Substitutions in a nanobody against a PilZ domain protein

The target is a PilZ domain-containing protein from Cystobacterineae: MSSSSSQGRDKRVYPRIQVALTAHCRIGNRFIRDAVADLSEGGLYLRTREPAREGTAVRVALALPFADGPRYCTLVGSVARVDRDSRGLTKGLGVSFETIETEVPDREALKGFLAKAG

The starting nanobody, numbered sequentially along its chain, is: QVQLQESGGGLVQAGGSLRLSCAASGRTDSINIMGWFRQAPGKEREFVAAIILIPGSTNYADSVKGRFTISRDNAKNTVYLQMNSLKPEDTAVYYCAAAIVIGHLYEFKYWGQGTQVTVSS

Structure prediction before any mutation:
Amino acid sequence: MSSSSSQGRDKRVYPRIQVALTAHCRIGNRFIRDAVADLSEGGLYLRTREPAREGTAVRVALALPFADGPRYCTLVGSVARVDRDSRGLTKGLGVSFETIETEVPDREALKGFLAKAG
Amino acid sequence: QVQLQESGGGLVQAGGSLRLSCAASGRTDSINIMGWFRQAPGKEREFVAAIILIPGSTNYADSVKGRFTISRDNAKNTVYLQMNSLKPEDTAVYYCAAAIVIGHLYEFKYWGQGTQVTVSS
């Protein structure tokens, strides 16, 4: 976010960056493969057609790209928001992370990735 | 076209440990999730643990977190379930399973014959 005067437009606690990362996820009792479209310290947006309700547990496995190779991590959280298309079908899920459920090395990899990208 | 063979089950006292193995053979190139389910007498089959082979993410049912560890052979064709601090309620037939992706959804299509784990008090 460069020089923005858009007060009140961005209510997220954590800045988000745009990404295009393939993720393997557990949502409730189902496993899926879909893309992460944005990522921050506090959450991510999963571009998926998989239906889910707010509060559903989510684990997202992905490879964070670094100059010396990918760092594999699992990000743990829950569905905070369900985006739907004009037909009412799921088109994406906002996931809010739960810090105590994500292992320390995975949280540190995320921080390192975001600091490099940011 | 995928064959799964479990091993390592048996009788163990409460508080003890067992290590289950599952070897996959056949057309394994499409397999990216392998896991374990269990079925106790009179109960429905339940999820225990799974590993997403690439990038290597593990998932556990709440009832086994901290006691069970799923891992894999570097050769990618074998997964293990290390079961520590076993309780009588862990008594069940344990099934290895493998999932293929159909569209965006993984389905567990391949199943082993099961291995009995009995935990005596």

All structures and effects described here are computational predictions of the binding interface, not measurements.

What happens when S57I and H104Y are made together? The binder's Ser57, in CDR2, hydrogen-bonds to target Thr74, while its His104, in CDR3, touches target Ile32 and Asp34, hydrogen-bonds to Glu50 and pairs backbones with Arg33.

The pair is predicted to be damaging. Tyr104 keeps the histidine's contacts and adds target Arg49, but Ile57 trades the Thr74 bond for contact with Ala61. The binder's Thr58 also loses its backbone bond to target Arg59, and its Lys65 comes near that like charge. A disturbed CDR2 may be responsible, though this variant cannot separate the substitutions. The starting design remains the template, the best design so far.

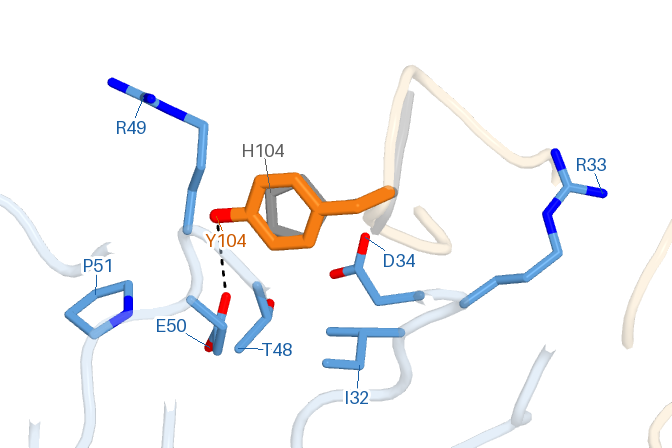
H104Y beside target Ile32, Arg33, Asp34, Arg49 and Glu50, with the old side chain gray, the new one orange and target residues blue. Each close-up shows one of several predicted models, with close polar atoms joined by dashes; a bond that most other predictions lack is treated as absent in the text.

How does Y106F fare? Tyr106 in CDR3 lies against target Phe31, Ile32 and Arg33, pairs backbones with Phe31 and hydrogen-bonds to His24.

It is predicted to be severely damaging, and the binder can no longer be placed reliably. Phenylalanine lacks only the hydroxyl, which suggests that the bond to His24 helps anchor this template.

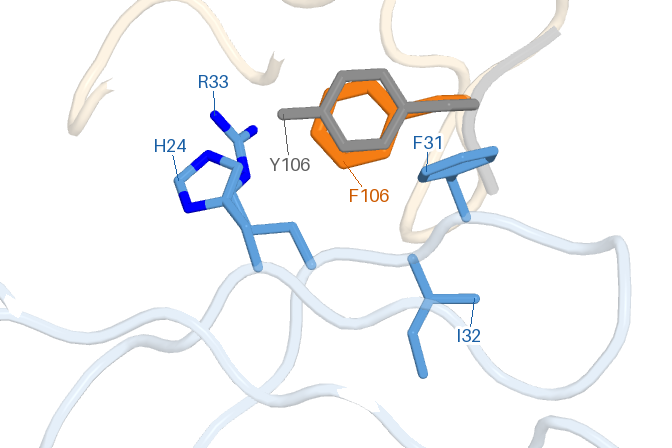
Y106F with target His24, Phe31, Ile32 and Arg33.

What does P55F do in CDR2, where the proline rests on target Ala61, Leu62 and Tyr72?

This substitution is predicted to be advantageous. Phe55 keeps all three partners and also reaches target His24 and Ala63, probably burying more of this largely nonpolar patch than proline can. In CDR3, His104 leaves target Ile32 and gains a hydrogen bond to Asp34. This variant becomes the template.

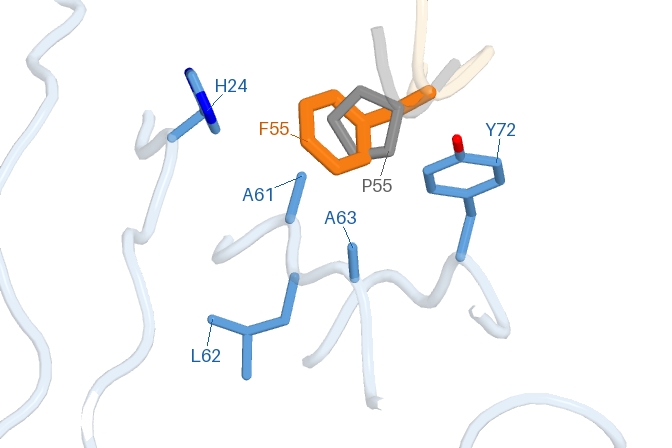
P55F with target His24, Ala61, Leu62, Ala63 and Tyr72.

The binder's Ile33 in CDR1 and Phe108 in CDR3 both touch target Phe31. What follows from combining I33F with F108V?

The combination is predicted to be severely damaging, with no dependable binding arrangement. Enlarging one side chain and shrinking the other may spoil the fit around Phe31, but either could be at fault.

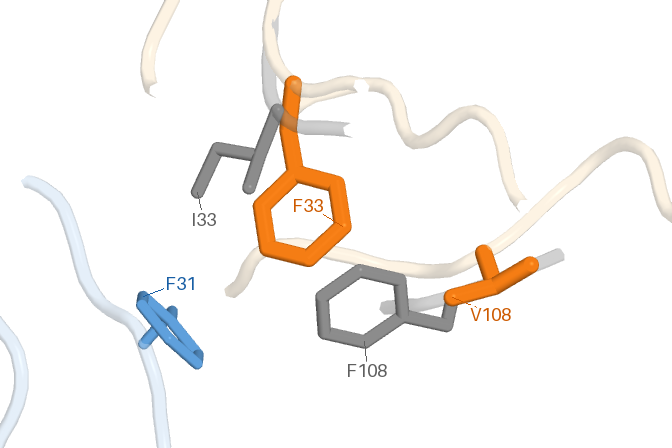
I33F and F108V around target Phe31.

In the current template, Ile52 of CDR2 touches only target His24. What is the effect of I52F?

It is predicted to be advantageous. Phe52 contacts both His24 and Phe31 of the target, and its broad nonpolar ring plausibly fills the space between them more fully. The template now carries P55F and I52F.

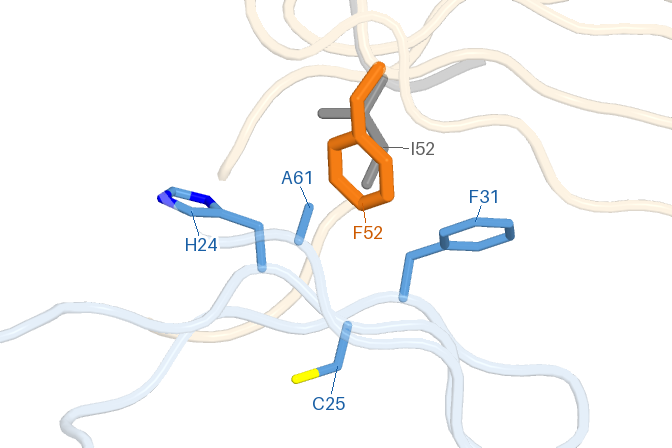
I52F with target His24, Cys25, Phe31 and Ala61.

How does Y106F behave on this template, where Tyr106 still bonds to target His24 and lies along Phe31, Ile32 and Arg33?

Here it is predicted to be damaging, though less so than before. Phe106 keeps the packing and the backbone bond to Phe31, but touches His24 without a hydrogen bond. The added CDR2 rings may now hold the binder in place, while the hydroxyl still appears to contribute. Tyr106 stays.

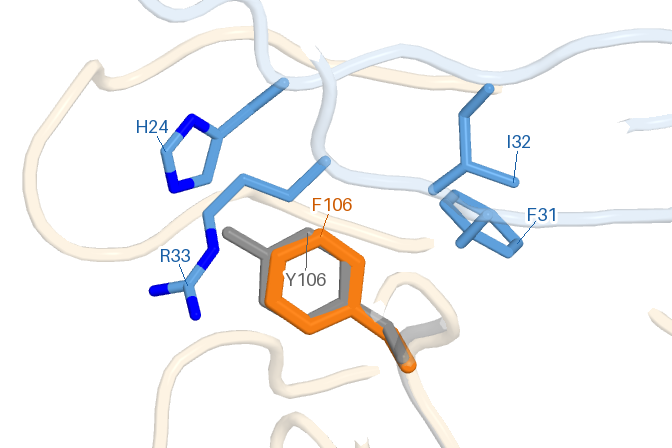
Y106F beside target His24, Phe31, Ile32 and Arg33.

What comes of H104R? The binder's His104 now touches target Asp34 and Glu50, hydrogen-bonds to Asp34 and pairs backbones with Arg33.

Arginine is predicted to be tolerated, with no clear gain. It keeps the backbone pairing, forms salt bridges to both acidic residues and hydrogen-bonds to target Thr48. It also approaches the positive charge of target Arg30, and that repulsion, with the cost of stripping water from charged groups, may cancel the benefit. The template keeps His104.

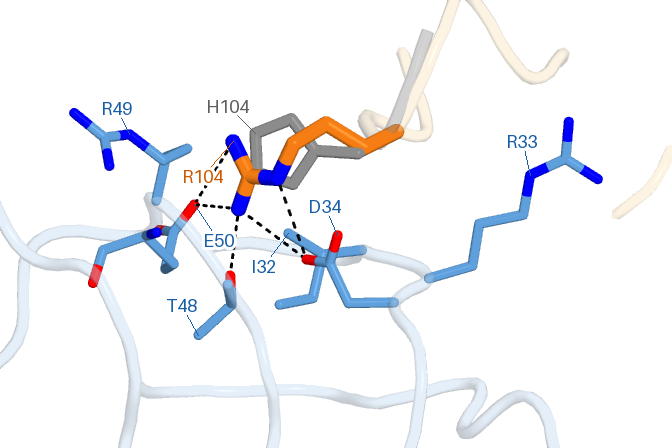
H104R with target Arg33, Asp34, Thr48 and Glu50.

Ile54 in CDR2 leans on target Tyr72, and Tyr106 in CDR3 contacts target His24 and Phe31 through Arg33. What do I54V and Y106W do together?

They are predicted to be severely damaging, leaving the binder's position uncertain. Tryptophan is bulkier and lacks the hydroxyl, so it is a plausible cause, but a contribution from the shorter Val54 cannot be excluded.

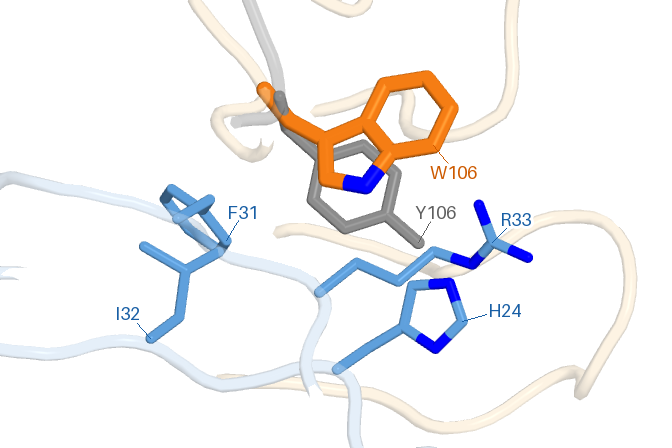
Y106W with target His24, Phe31, Ile32 and Arg33.

What about A50T, at a CDR2 alanine whose methyl group meets target Phe31?

Threonine is predicted to be severely damaging. It still touches Phe31, so the contacts alone do not explain the result. A branched, partly polar side chain may simply not fit this spot, and the binder keeps Ala50.

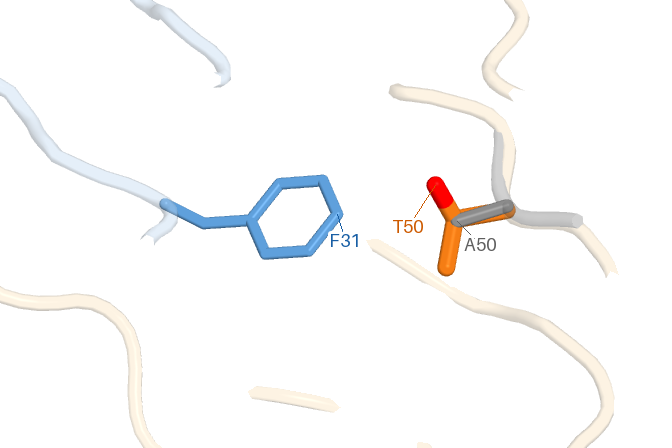
A50T beside target Phe31.

How do F55S and T58M fare together in CDR2? Phe55 covers target His24, Ala61, Leu62, Ala63 and Tyr72, and Thr58 bonds through its backbone to target Arg59.

This variant is predicted to be damaging. Met58 preserves the backbone bond, whereas Ser55 reaches only Tyr72, and the binder's Ser57 no longer packs against target Thr74. The uncovered nonpolar patch is the likelier cause, although neither substitution is isolated here.

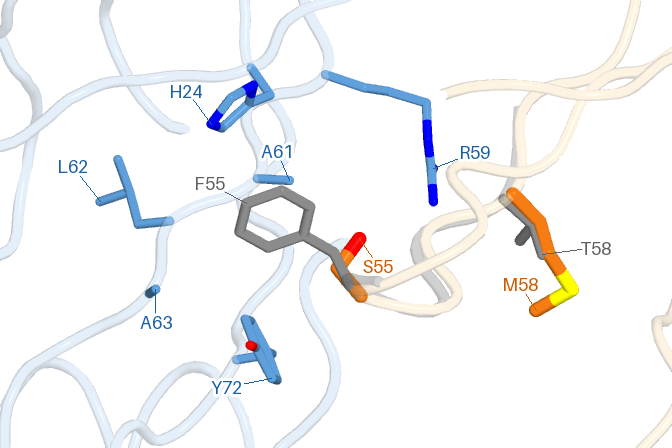
F55S and T58M with target His24, Arg59, Ala61, Leu62, Ala63 and Tyr72.

What does A50M do at the binder alanine that touches target Phe31?

It too is predicted to be severely damaging. Met50 contacts Phe31, but the binder's Ile33 and Phe52 both lose touch with that ring. Since a polar and a nonpolar replacement both do badly, size is the likely problem: anything much larger than a methyl group seems to crowd the site.

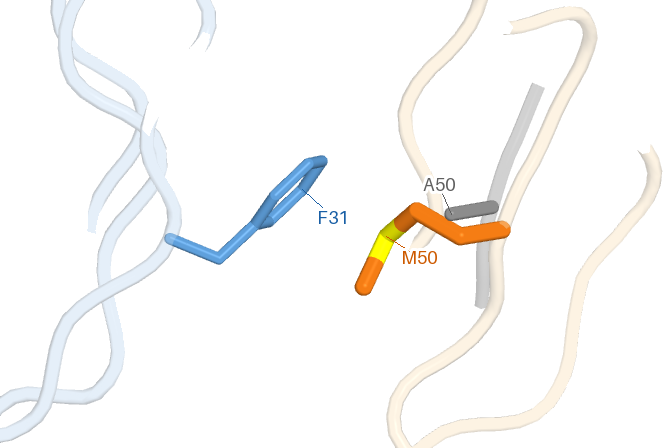
A50M beside target Phe31.

What is the effect of H104Y alone, replacing the histidine that touches target Asp34 and Glu50 and pairs backbones with Arg33?

Tyrosine is predicted to be tolerated, leaving the design about level with the template. It keeps the backbone pairing, adds contacts with target Ile32 and Arg49, and hydrogen-bonds to Glu50 instead of Asp34, apparently an even exchange. This points to S57I as the trouble in the first variant, though the template has since changed. His104 is retained.

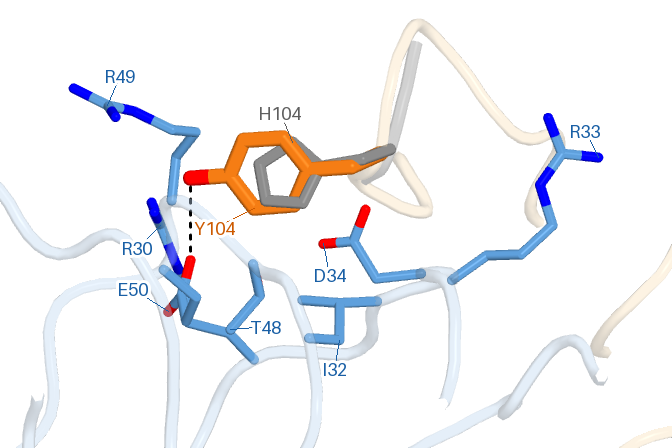
H104Y with target Ile32, Arg33, Asp34, Arg49 and Glu50.

In CDR3, Gly103 only grazes target Arg33, while His104 pairs backbones with it and contacts Asp34 and Glu50. What happens with G103E plus H104Q?

The two together are predicted to be severely damaging. Glu103 finds no stable partner, and Gln104 keeps only the backbone pairing. The lost side-chain contacts could be responsible, as could a new negative charge near the acidic patch or the loss of glycine's flexibility.

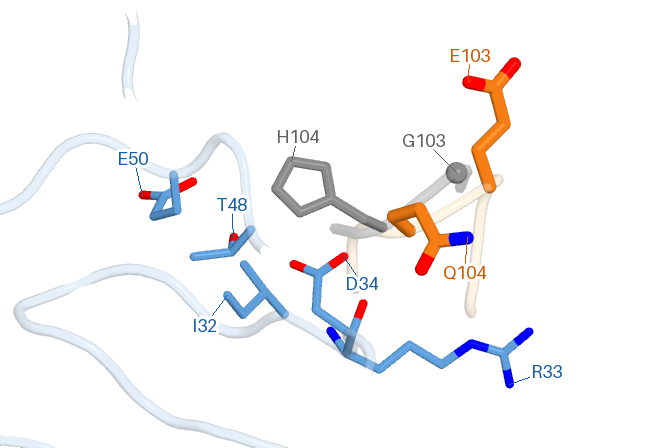
G103E and H104Q with target Ile32, Arg33, Asp34, Thr48 and Glu50.

What if H104L is combined with Y106S? These two CDR3 residues pair backbones with target Arg33 and Phe31, and their side chains hydrogen-bond to Asp34 and His24, respectively.

This variant is predicted to be severely damaging and yields no trustworthy complex. Leucine cannot hydrogen-bond to the acidic residues, and serine lacks tyrosine's ring and reach. Both probably weaken the loop's hold, in unknown shares.

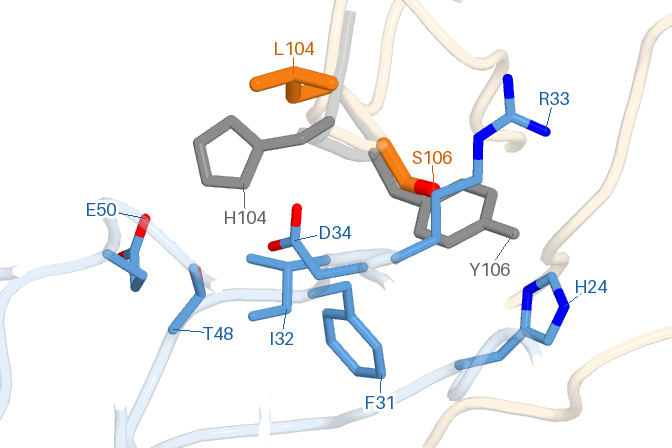
H104L and Y106S, overlaid on the template's pose, with target His24, Phe31, Arg33, Asp34 and Glu50.

How does F55N fare, replacing the ring that spans target His24, Ala61, Leu62, Ala63 and Tyr72?

Asparagine is predicted to be severely damaging. Like serine, it retains only Tyr72. With no second substitution involved, this supports the inference that a small polar side chain is a poor match for the patch.

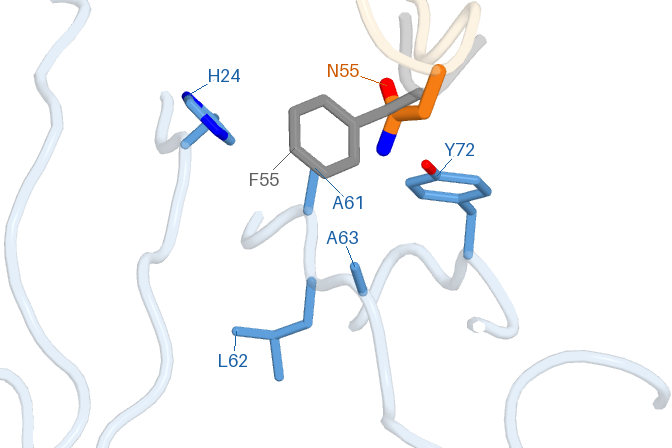
F55N with target His24, Ala61, Leu62, Ala63 and Tyr72.

The binder's Phe52 sits against target His24 and Phe31. What does F52H do?

It is predicted to be severely damaging. His52 loses Phe31 and only brushes His24, and the binder's Ser57 loses its hydrogen bond to target Thr74. A ring alone is evidently not enough, and the position seems to need nonpolar bulk. Phe52 stays.

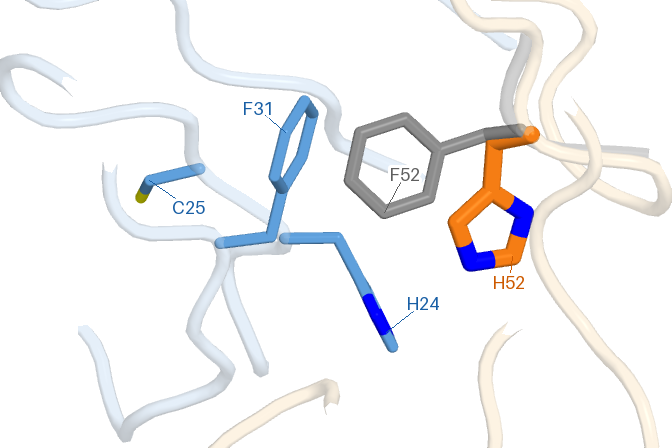
F52H with target His24, Cys25 and Phe31.

What results from I33L with I54E, where the CDR1 isoleucine touches target Phe31 and the CDR2 isoleucine touches target Tyr72?

The pair is predicted to be advantageous. Leu33 stays on Phe31, and Glu54 keeps its contact with Tyr72 while adding a hydrogen bond. The binder's Phe52 gains target Cys25, and His104 regains Ile32 and moves its hydrogen bond from Asp34 to Glu50. The new bond to Tyr72 or a better fit of leucine could explain the gain, so neither takes the credit alone. Both join the template.

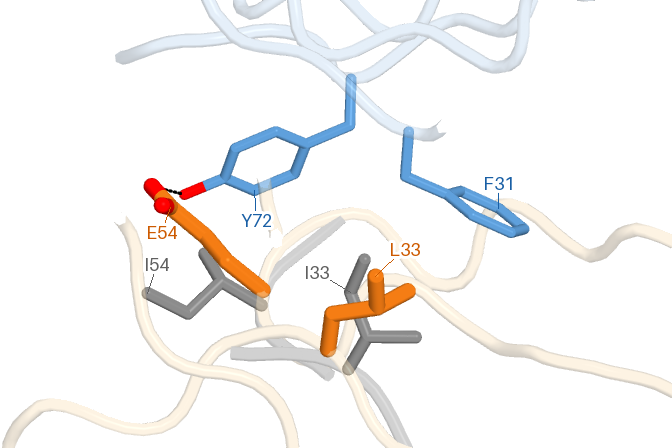
I33L and I54E with target Phe31 and Tyr72.

On this template, what does F55I do to a residue that still covers target His24, Ala61, Leu62, Ala63 and Tyr72?

Isoleucine is predicted to be tolerated, making little overall difference. It holds Ala61, Leu62 and Tyr72 but loses the other two, and the binder's Glu54 lets go of Tyr72. The contacts do not show why these losses cost so little, but the result suggests that nonpolar bulk matters more here than aromaticity. The template keeps Phe55.

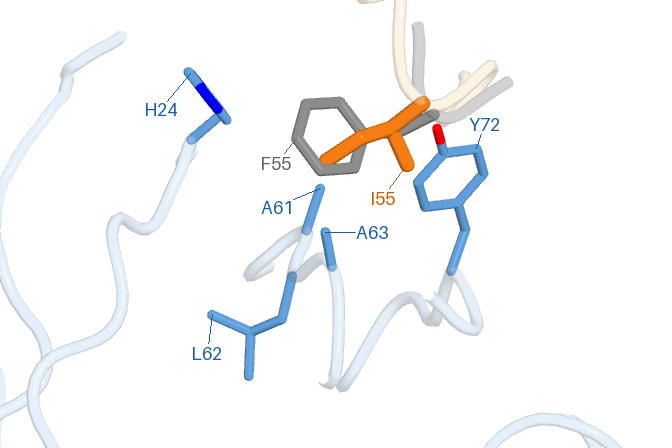
F55I with target His24, Ala61, Leu62, Ala63 and Tyr72.

How does H104R fare now that His104 touches target Ile32, Asp34 and Glu50, hydrogen-bonds to Glu50 and pairs backbones with Arg33?

Once again it is predicted to be tolerated, without improving on the template. Arg104 keeps the backbone pairing and forms both salt bridges, but it loses Ile32 and sits near target Arg30, which the binder's Leu105 no longer touches. Gains and losses seem to balance, and His104 remains.

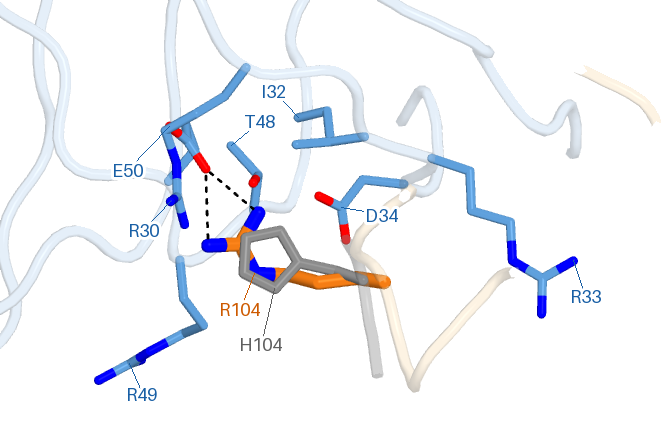
H104R with target Arg30, Ile32, Arg33, Asp34 and Glu50.

The best design overall carries I33L, I52F, I54E and P55F. It is predicted to be far better than the starting nanobody, with a confidently modelled interface, and its sequence is: QVQLQESGGGLVQAGGSLRLSCAASGRTDSINLMGWFRQAPGKEREFVAAIFLEFGSTNYADSVKGRFTISRDNAKNTVYLQMNSLKPEDTAVYYCAAAIVIGHLYEFKYWGQGTQVTVSS

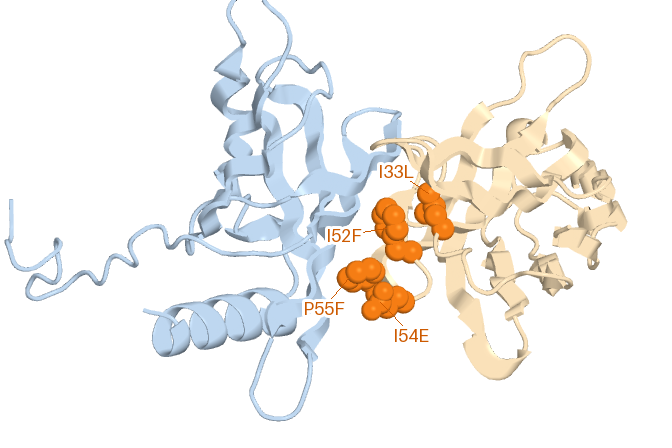
The final complex, with the target pale blue, the binder pale orange and the side chains that differ from the start as orange spheres.

What, then, does this target want from a binder? The predictions favor a close nonpolar fit around target Phe31, supplied by the binder's Leu33, Phe47, Ala50, Phe52 and Phe108. Position 50 should stay small, while position 52 does best with phenylalanine, which also reaches target His24. Position 55 favors a sizeable hydrophobic residue, phenylalanine or isoleucine, over target Ala61, Leu62 and Tyr72. Beside it, Glu54 can hydrogen-bond to Tyr72, though its benefit is seen only together with Leu33, and Ser57 seems worth keeping for its bond to target Thr74.

In CDR3, the predictions favor keeping the backbone pairing with target Phe31 and Arg33, and a tyrosine at 106 whose hydroxyl can meet His24. Position 104 accepts histidine, tyrosine or arginine, each able to make polar contacts with target Asp34 or Glu50. They argue against enlarging Ala50, putting polar residues at 52 or 55, and replacing Tyr106, and they advise caution with the paired substitutions I33F with F108V and G103E with H104Q.